User: The target is the 3-isopropylmalate dehydratase small subunit from Pyrobaculum calidifontis.

Target sequence: MLIRGRAIVYGDKIDTDVIIPAKYLVYTDPAILGQHAMEPIDPEFPKKAKGAILVAGRAFGMGSSREQAAIALKGAGVLAVVAESFARIFYRNAINVGLPVLQAPGVRAKVREGDELEVDLTGGVVRNLTTGEAIQGKPLAGLPLEILKAGGLLQYLKNRA

Starting minibinder: NKDEKELIRLLEELMELADEREEKGEPDEEIERKLEKVKKKIFKVARKLYPEEGYKKFKEEIESWLQ

Folding the sequences together gives this model.
Amino acid sequence: MLIRGRAIVYGDKIDTDVIIPAKYLVYTDPAILGQHAMEPIDPEFPKKAKGAILVAGRAFGMGSSREQAAIALKGAGVLAVVAESFARIFYRNAINVGLPVLQAPGVRAKVREGDELEVDLTGGVVRNLTTGEAIQGKPLAGLPLEILKAGGLLQYLKNRA
Amino acid sequence: NKDEKELIRLLEELMELADEREEKGEPDEEIERKLEKVKKKIFKVARKLYPEEGYKKFKEEIESWLQ
């Protein structure tokens, strides 16, 4: 499963209050949540997120457990999140709502803002098409991969009916 | 639907246990026991929800993944 897009780059320990501030949790519409994604650290995020691959450092999605963080990123048009590591709850929420995620230690050293990336979820490879470098991350397989291919956990379960 | 919500909860638990097993990096009898228990609950609920062919495919996907 190949995903191609321009990199938008952030640092370590991006918590769920940064991804989607608590004041917006009254909304359920992904488009509305997406307009406020990353607002505390990047007011320009909604203008550049559509069709982008978000690249981050360690512990992306730490903090309180909230599904709205993954929904907000997907609603903003983020195609995938590649991070050095993820908070466990965010990682699971992303898969459940059909937002591709890939853990790739070393990725922050090899990707700059605006680089063109190709992410192979099954192979676990991030290819930087701008530089020619590649990073081997953790491949997705089994149930998590099938959930992502279906577009989320609810759709995966409906396909078995 | 109550059974669908239960299946979702059980699958989330299963995926969490699978993550714990991988993070442990070595065999853990407690984790394996929990995985088997949750897996059996999942199959019991799924058998009620799906026709035979869908159930068998679902079961195979889960068992193959957990090997």

Expert: The structures and binding effects here are model predictions, so experiments might show something different.

User: What do L11Y and E12D do in the binder's first helix?

Expert: This candidate is predicted to weaken binding, so the starting design remains the current lead. D12 keeps the hydrogen bond to target N96. Position 11 leaves target L157 for L143, I147 and L153, while binder M15 loses L143 and I147, suggesting that the bulky tyrosine displaces its neighbor.

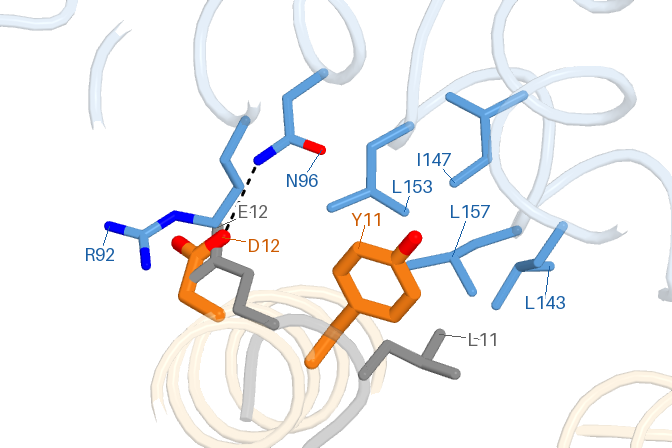
L11Y and E12D near target N96, L143, I147 and L153, with old side chains gray, new ones orange and target residues blue. Throughout, dashed lines are the polar contacts of just the one model drawn; the text goes by what most predictions agree on, which may be fewer bonds.

User: What about E22L with E61I?

Expert: The pair comes out far behind in the prediction. In the current lead, E22 forms a salt bridge with target K138, and E61, in helix 3, bonds to target Y156 and R160. Hydrocarbon side chains cannot make those polar links, but the candidate cannot be placed reliably, so its contacts are unknown.

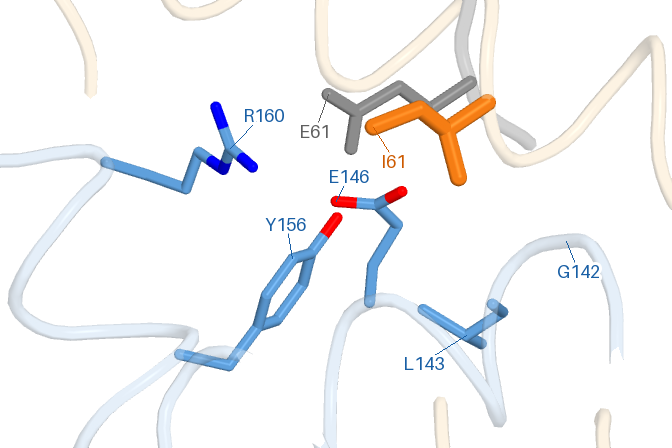
E61I beside target Y156 and R160.

User: And E4M with E12K?

Expert: These swaps are predicted to strengthen binding greatly, and both enter the current lead. E4 has no stable partner, whereas M4 lies against target L157 and K158. K12 trades the hydrogen bond to target N96 for a salt bridge with target E67 and contact with L153. Either the added nonpolar surface or the charge pairing could be responsible.

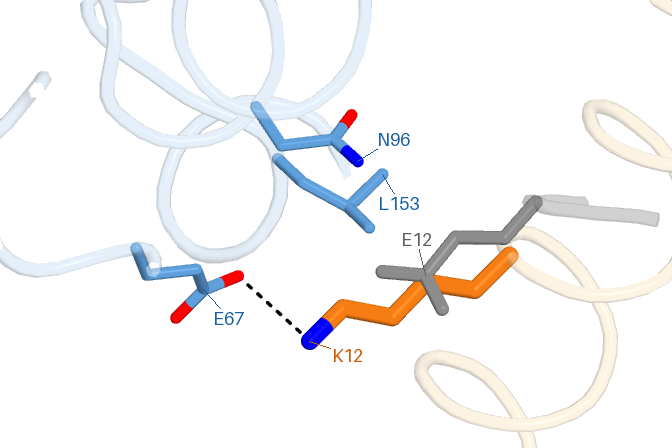
E12K among target E67, N96 and L153.

User: How do D19A and W65R fare?

Expert: This candidate is much less likely to bind, by the model. Alanine gives up the salt bridge to target R92. R65, in helix 3, pairs with target E146 but loses the tryptophan's contact with P144. The new charge pair apparently cannot make up for the missing acid and ring.

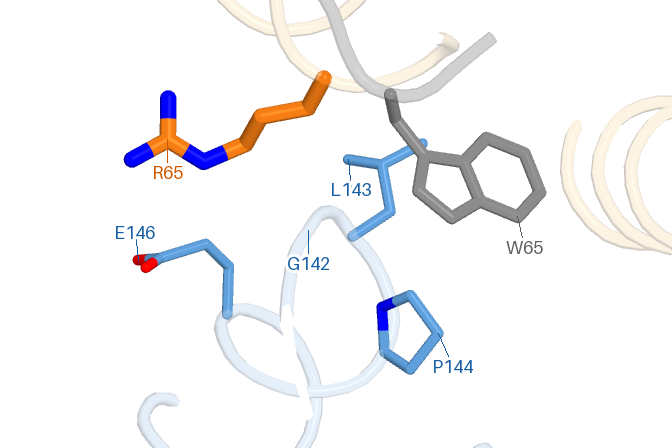
W65R near target L143, P144 and E146.

User: What if L7Y is combined with Y50G?

Expert: The combination is computed to be highly unfavorable. In the current lead, L7 rests on target L157, while the binder's loop residue Y50 hydrogen-bonds to the L157 backbone and touches target R160 and A161. Glycine removes that side chain and may loosen the loop, though no dependable bound structure is available to confirm a cause.

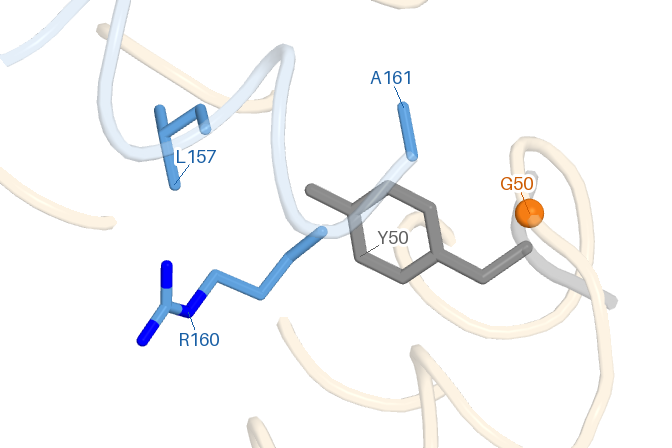
Y50G beside target L157, R160 and A161.

User: What happens with L7H and E61K?

Expert: They come out behind in the prediction. The more polar H7 only grazes target L157. K61 gains a salt bridge to target E146 but loses the links to Y156 and R160. Both swaps loosen contact with the target's last helix, which may explain the setback.

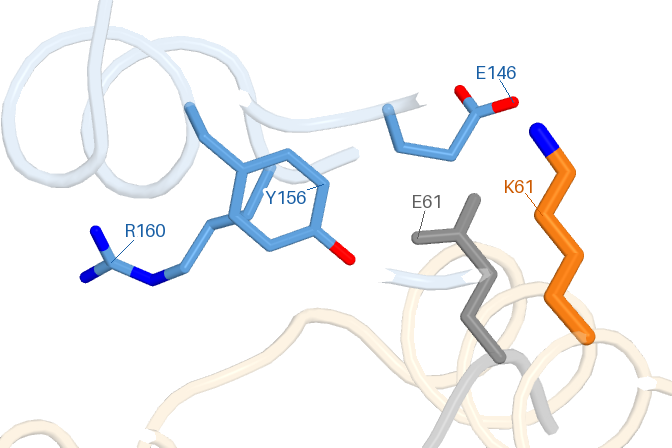
E61K among target E146, Y156 and R160.

User: How about E23M and W65F?

Expert: This candidate is more likely to bind, by the model, and becomes the current lead. M23, in helix 1, lies against target R88 in place of a salt bridge. F65 gives up target G142 but retains L143 and P144, so a smaller ring seems sufficient for this nonpolar patch. Neither swap can be credited alone.

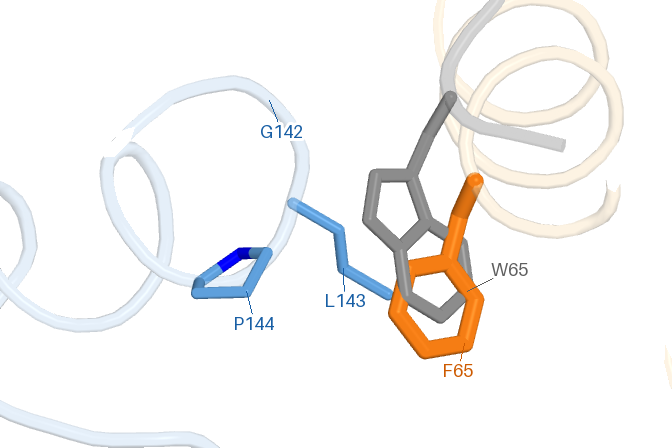
W65F by target G142, L143 and P144.

User: What do I8V and K12V do?

Expert: Predicted binding is essentially unchanged, and neither swap is kept. V8 holds target L157 but loses L154. V12 forfeits the salt bridge to target E67 and only brushes N96 and L153, which suggests that this bridge is dispensable, at least alongside V8.

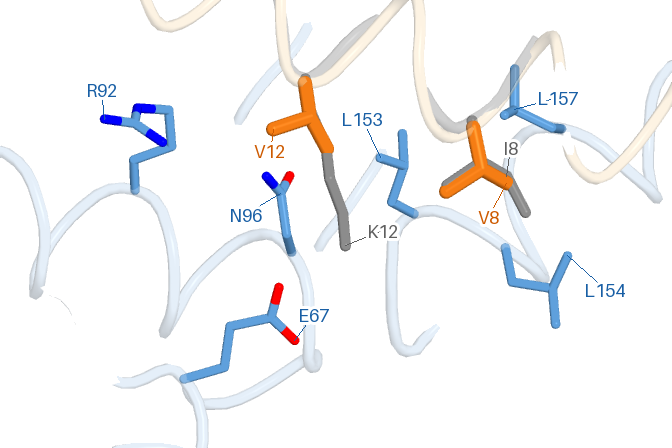
I8V and K12V near target E67, L153, L154 and L157.

User: And K12H with P51G?

Expert: These swaps are predicted to weaken binding. H12 touches target N96 and L153 without bridging to E67, and G51 loses the proline's contact with target A161. Since the previous candidate tolerates losing that bridge, a more flexible binder loop or a poor histidine fit seems a likelier cause.

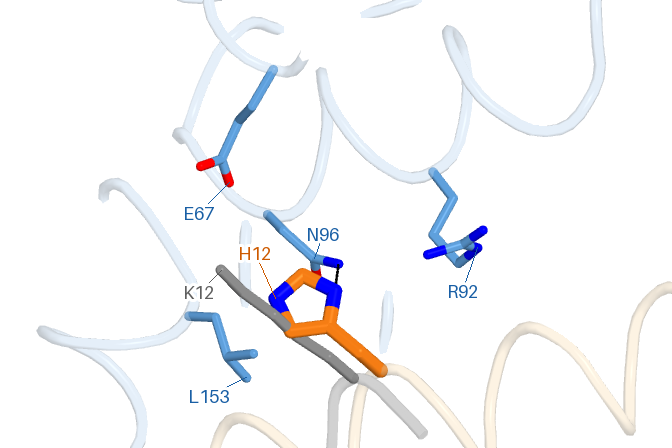
K12H among target E67, N96 and L153.

User: What comes of E16D with F58Q?

Expert: The candidate falls far behind in the prediction. D16 turns a packing contact with target R92 into a salt bridge. In helix 3, however, F58 spans target Y156, L157 and R160, and glutamine retains only R160. Losing the ring's broad nonpolar surface plausibly outweighs the new bridge.

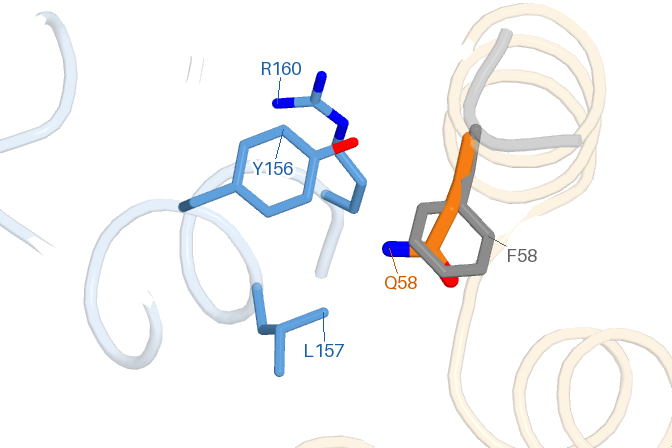
F58Q beside target Y156, L157 and R160.

User: How does L7Y do alongside E61D?

Expert: This pair is predicted to weaken binding sharply. Y7 still meets target L157, and D61 still bonds to target Y156 and R160, so the contacts explain little of the drop. Some packing does disappear, between binder position 61 and target Y156, binder F58 and target L157, and binder I62 and target L143.

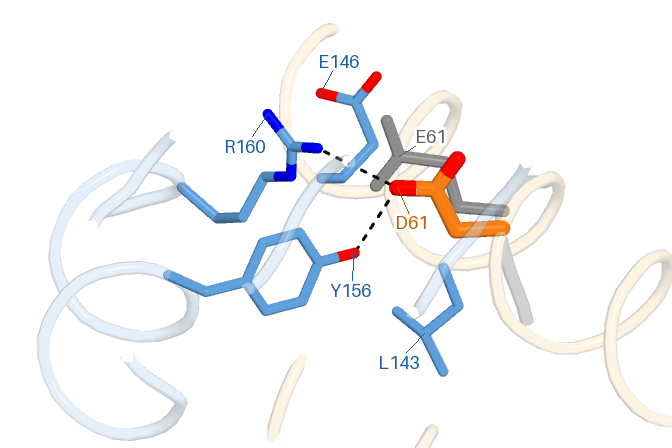
E61D near target Y156 and R160.

User: What about E61Q and F65Y?

Expert: They come out about level in the prediction, so the current lead stands. Y65 covers target L143 and P144 as phenylalanine does. Q61 keeps the hydrogen bond and packing with target Y156, while shedding both the attraction to R160 and the nearby like charge of E146. Those changes may offset each other.

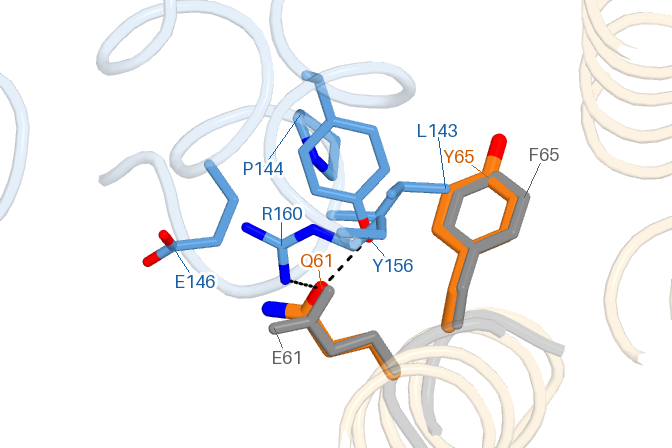
E61Q and F65Y with target L143, P144, E146, Y156 and R160.

User: And M4L with K57E?

Expert: The computed effect is roughly neutral, and neither swap carries forward. L4 touches target L157 and K158 just as methionine does. E57, in helix 3, forms a salt bridge with target R160, which lysine hardly reaches. Exposed charge pairs often add little because water competes for them, as may happen here.

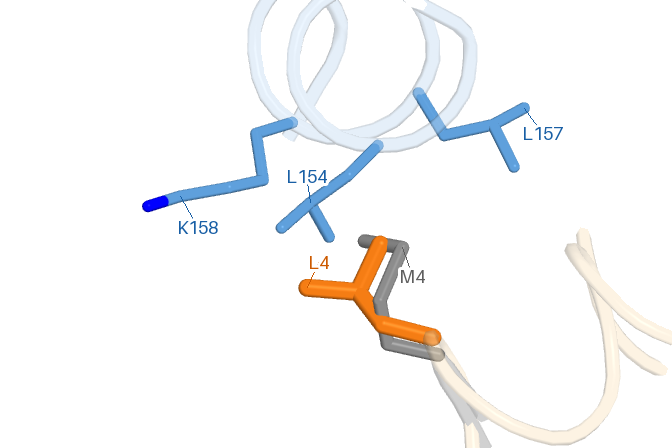
M4L near target L154, L157 and K158.

User: What does I8V do together with L11V?

Expert: The pair is computed to be favorable and joins the current lead. V8 keeps target L154 and L157 this time, while V11 adds target L157 to its contact with L153. Smaller side chains may let helix 1 settle better against these leucines, consistent with the earlier setback involving Y11, though neither valine is tested alone.

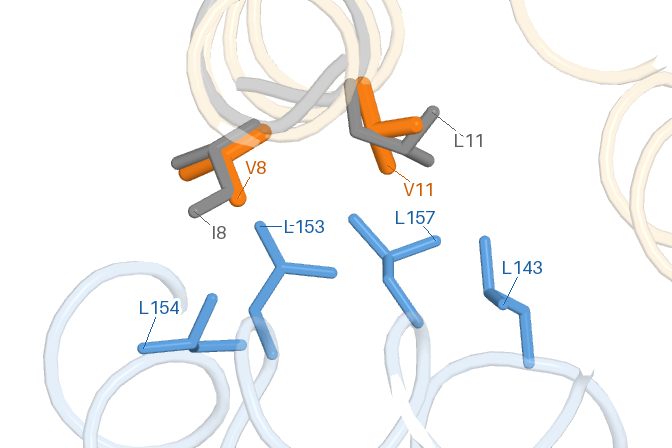
I8V and L11V against target L153, L154 and L157.

User: How do K57Y and I62V compare?

Expert: This candidate is less likely to bind than the current lead, by the model. Y57 removes a positive charge near target R160 but scarcely touches it, and V62 loses isoleucine's marginal contact with target L143. Such small changes in helix 3 do not clearly explain the result.

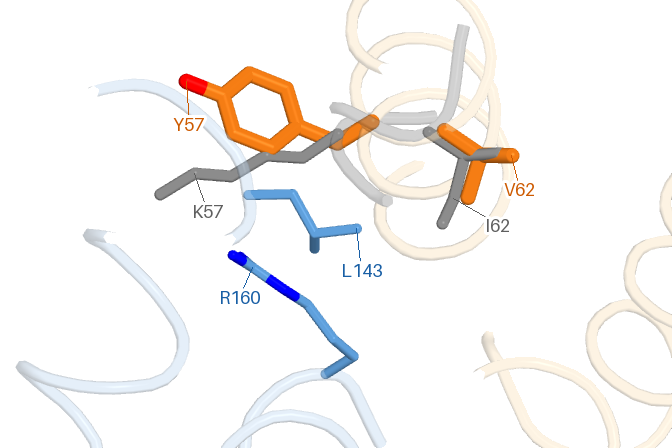
K57Y and I62V near target L143 and R160.

User: What about E61A with F65E?

Expert: These swaps are computed to be unfavorable and are dropped. A61 loses the bonds to target Y156 and R160. E65 hydrogen-bonds to the backbone of target L143 but leaves P144, and a charged group probably suits that patch less than a ring does.

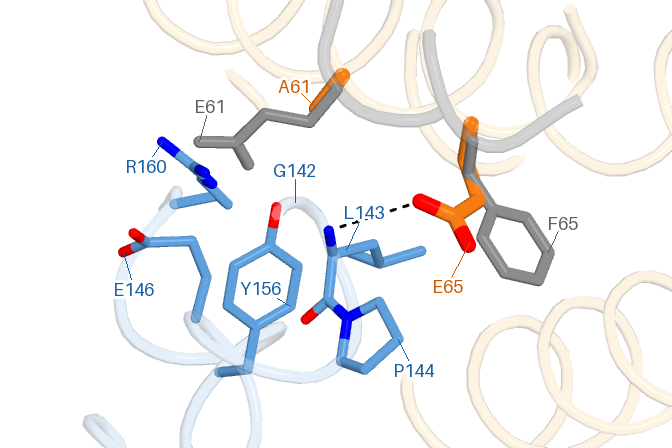
E61A and F65E near target L143, P144, Y156 and R160.

User: Which design is best overall?

Expert: The one carrying E4M, I8V, L11V, E12K, E23M and W65F. It comes out far ahead of the start in the prediction, with a confidently modelled interface.

Final sequence: NKDMKELVRLVKELMELADEREMKGEPDEEIERKLEKVKKKIFKVARKLYPEEGYKKFKEEIESFLQ

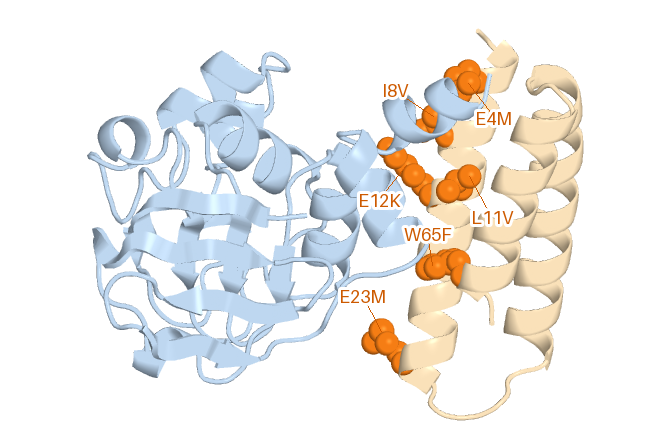
The final complex, with the target pale blue, the binder pale orange and side chains that differ from the start as orange spheres.

User: What does this target want from a binder?

Expert: The predictions favor nonpolar cover for target L153, L154 and L157, supplied by methionine or leucine at binder position 4, leucine at 7 and compact side chains such as valine at 8 and 11. Further along that helix, binder K12 pairs with target E67, though it seems replaceable, and binder M15 rests on target R92, N96 and I147. Binder D19 and E22 offer acids to the target's R88 and R92 region, with binder M23 lying against R88.

They also favor keeping binder Y50, P51 and F58 around the target's C-terminal end. Binder position 61 does best with glutamate or glutamine, long enough to both touch and hydrogen-bond to target Y156, and position 65 with an aromatic ring over target L143 and P144.

Because the swaps come in pairs, individual preferences remain inferences. The predictions lean against rings at binder positions 7 and 11, glycine at 50 or 51, and losing the acid at 19 or the ring at 58. They likewise disfavor short, nonpolar or positive side chains at 61 and either charge at 65. A new salt bridge is no assurance of better predicted binding, especially when packing is lost with it.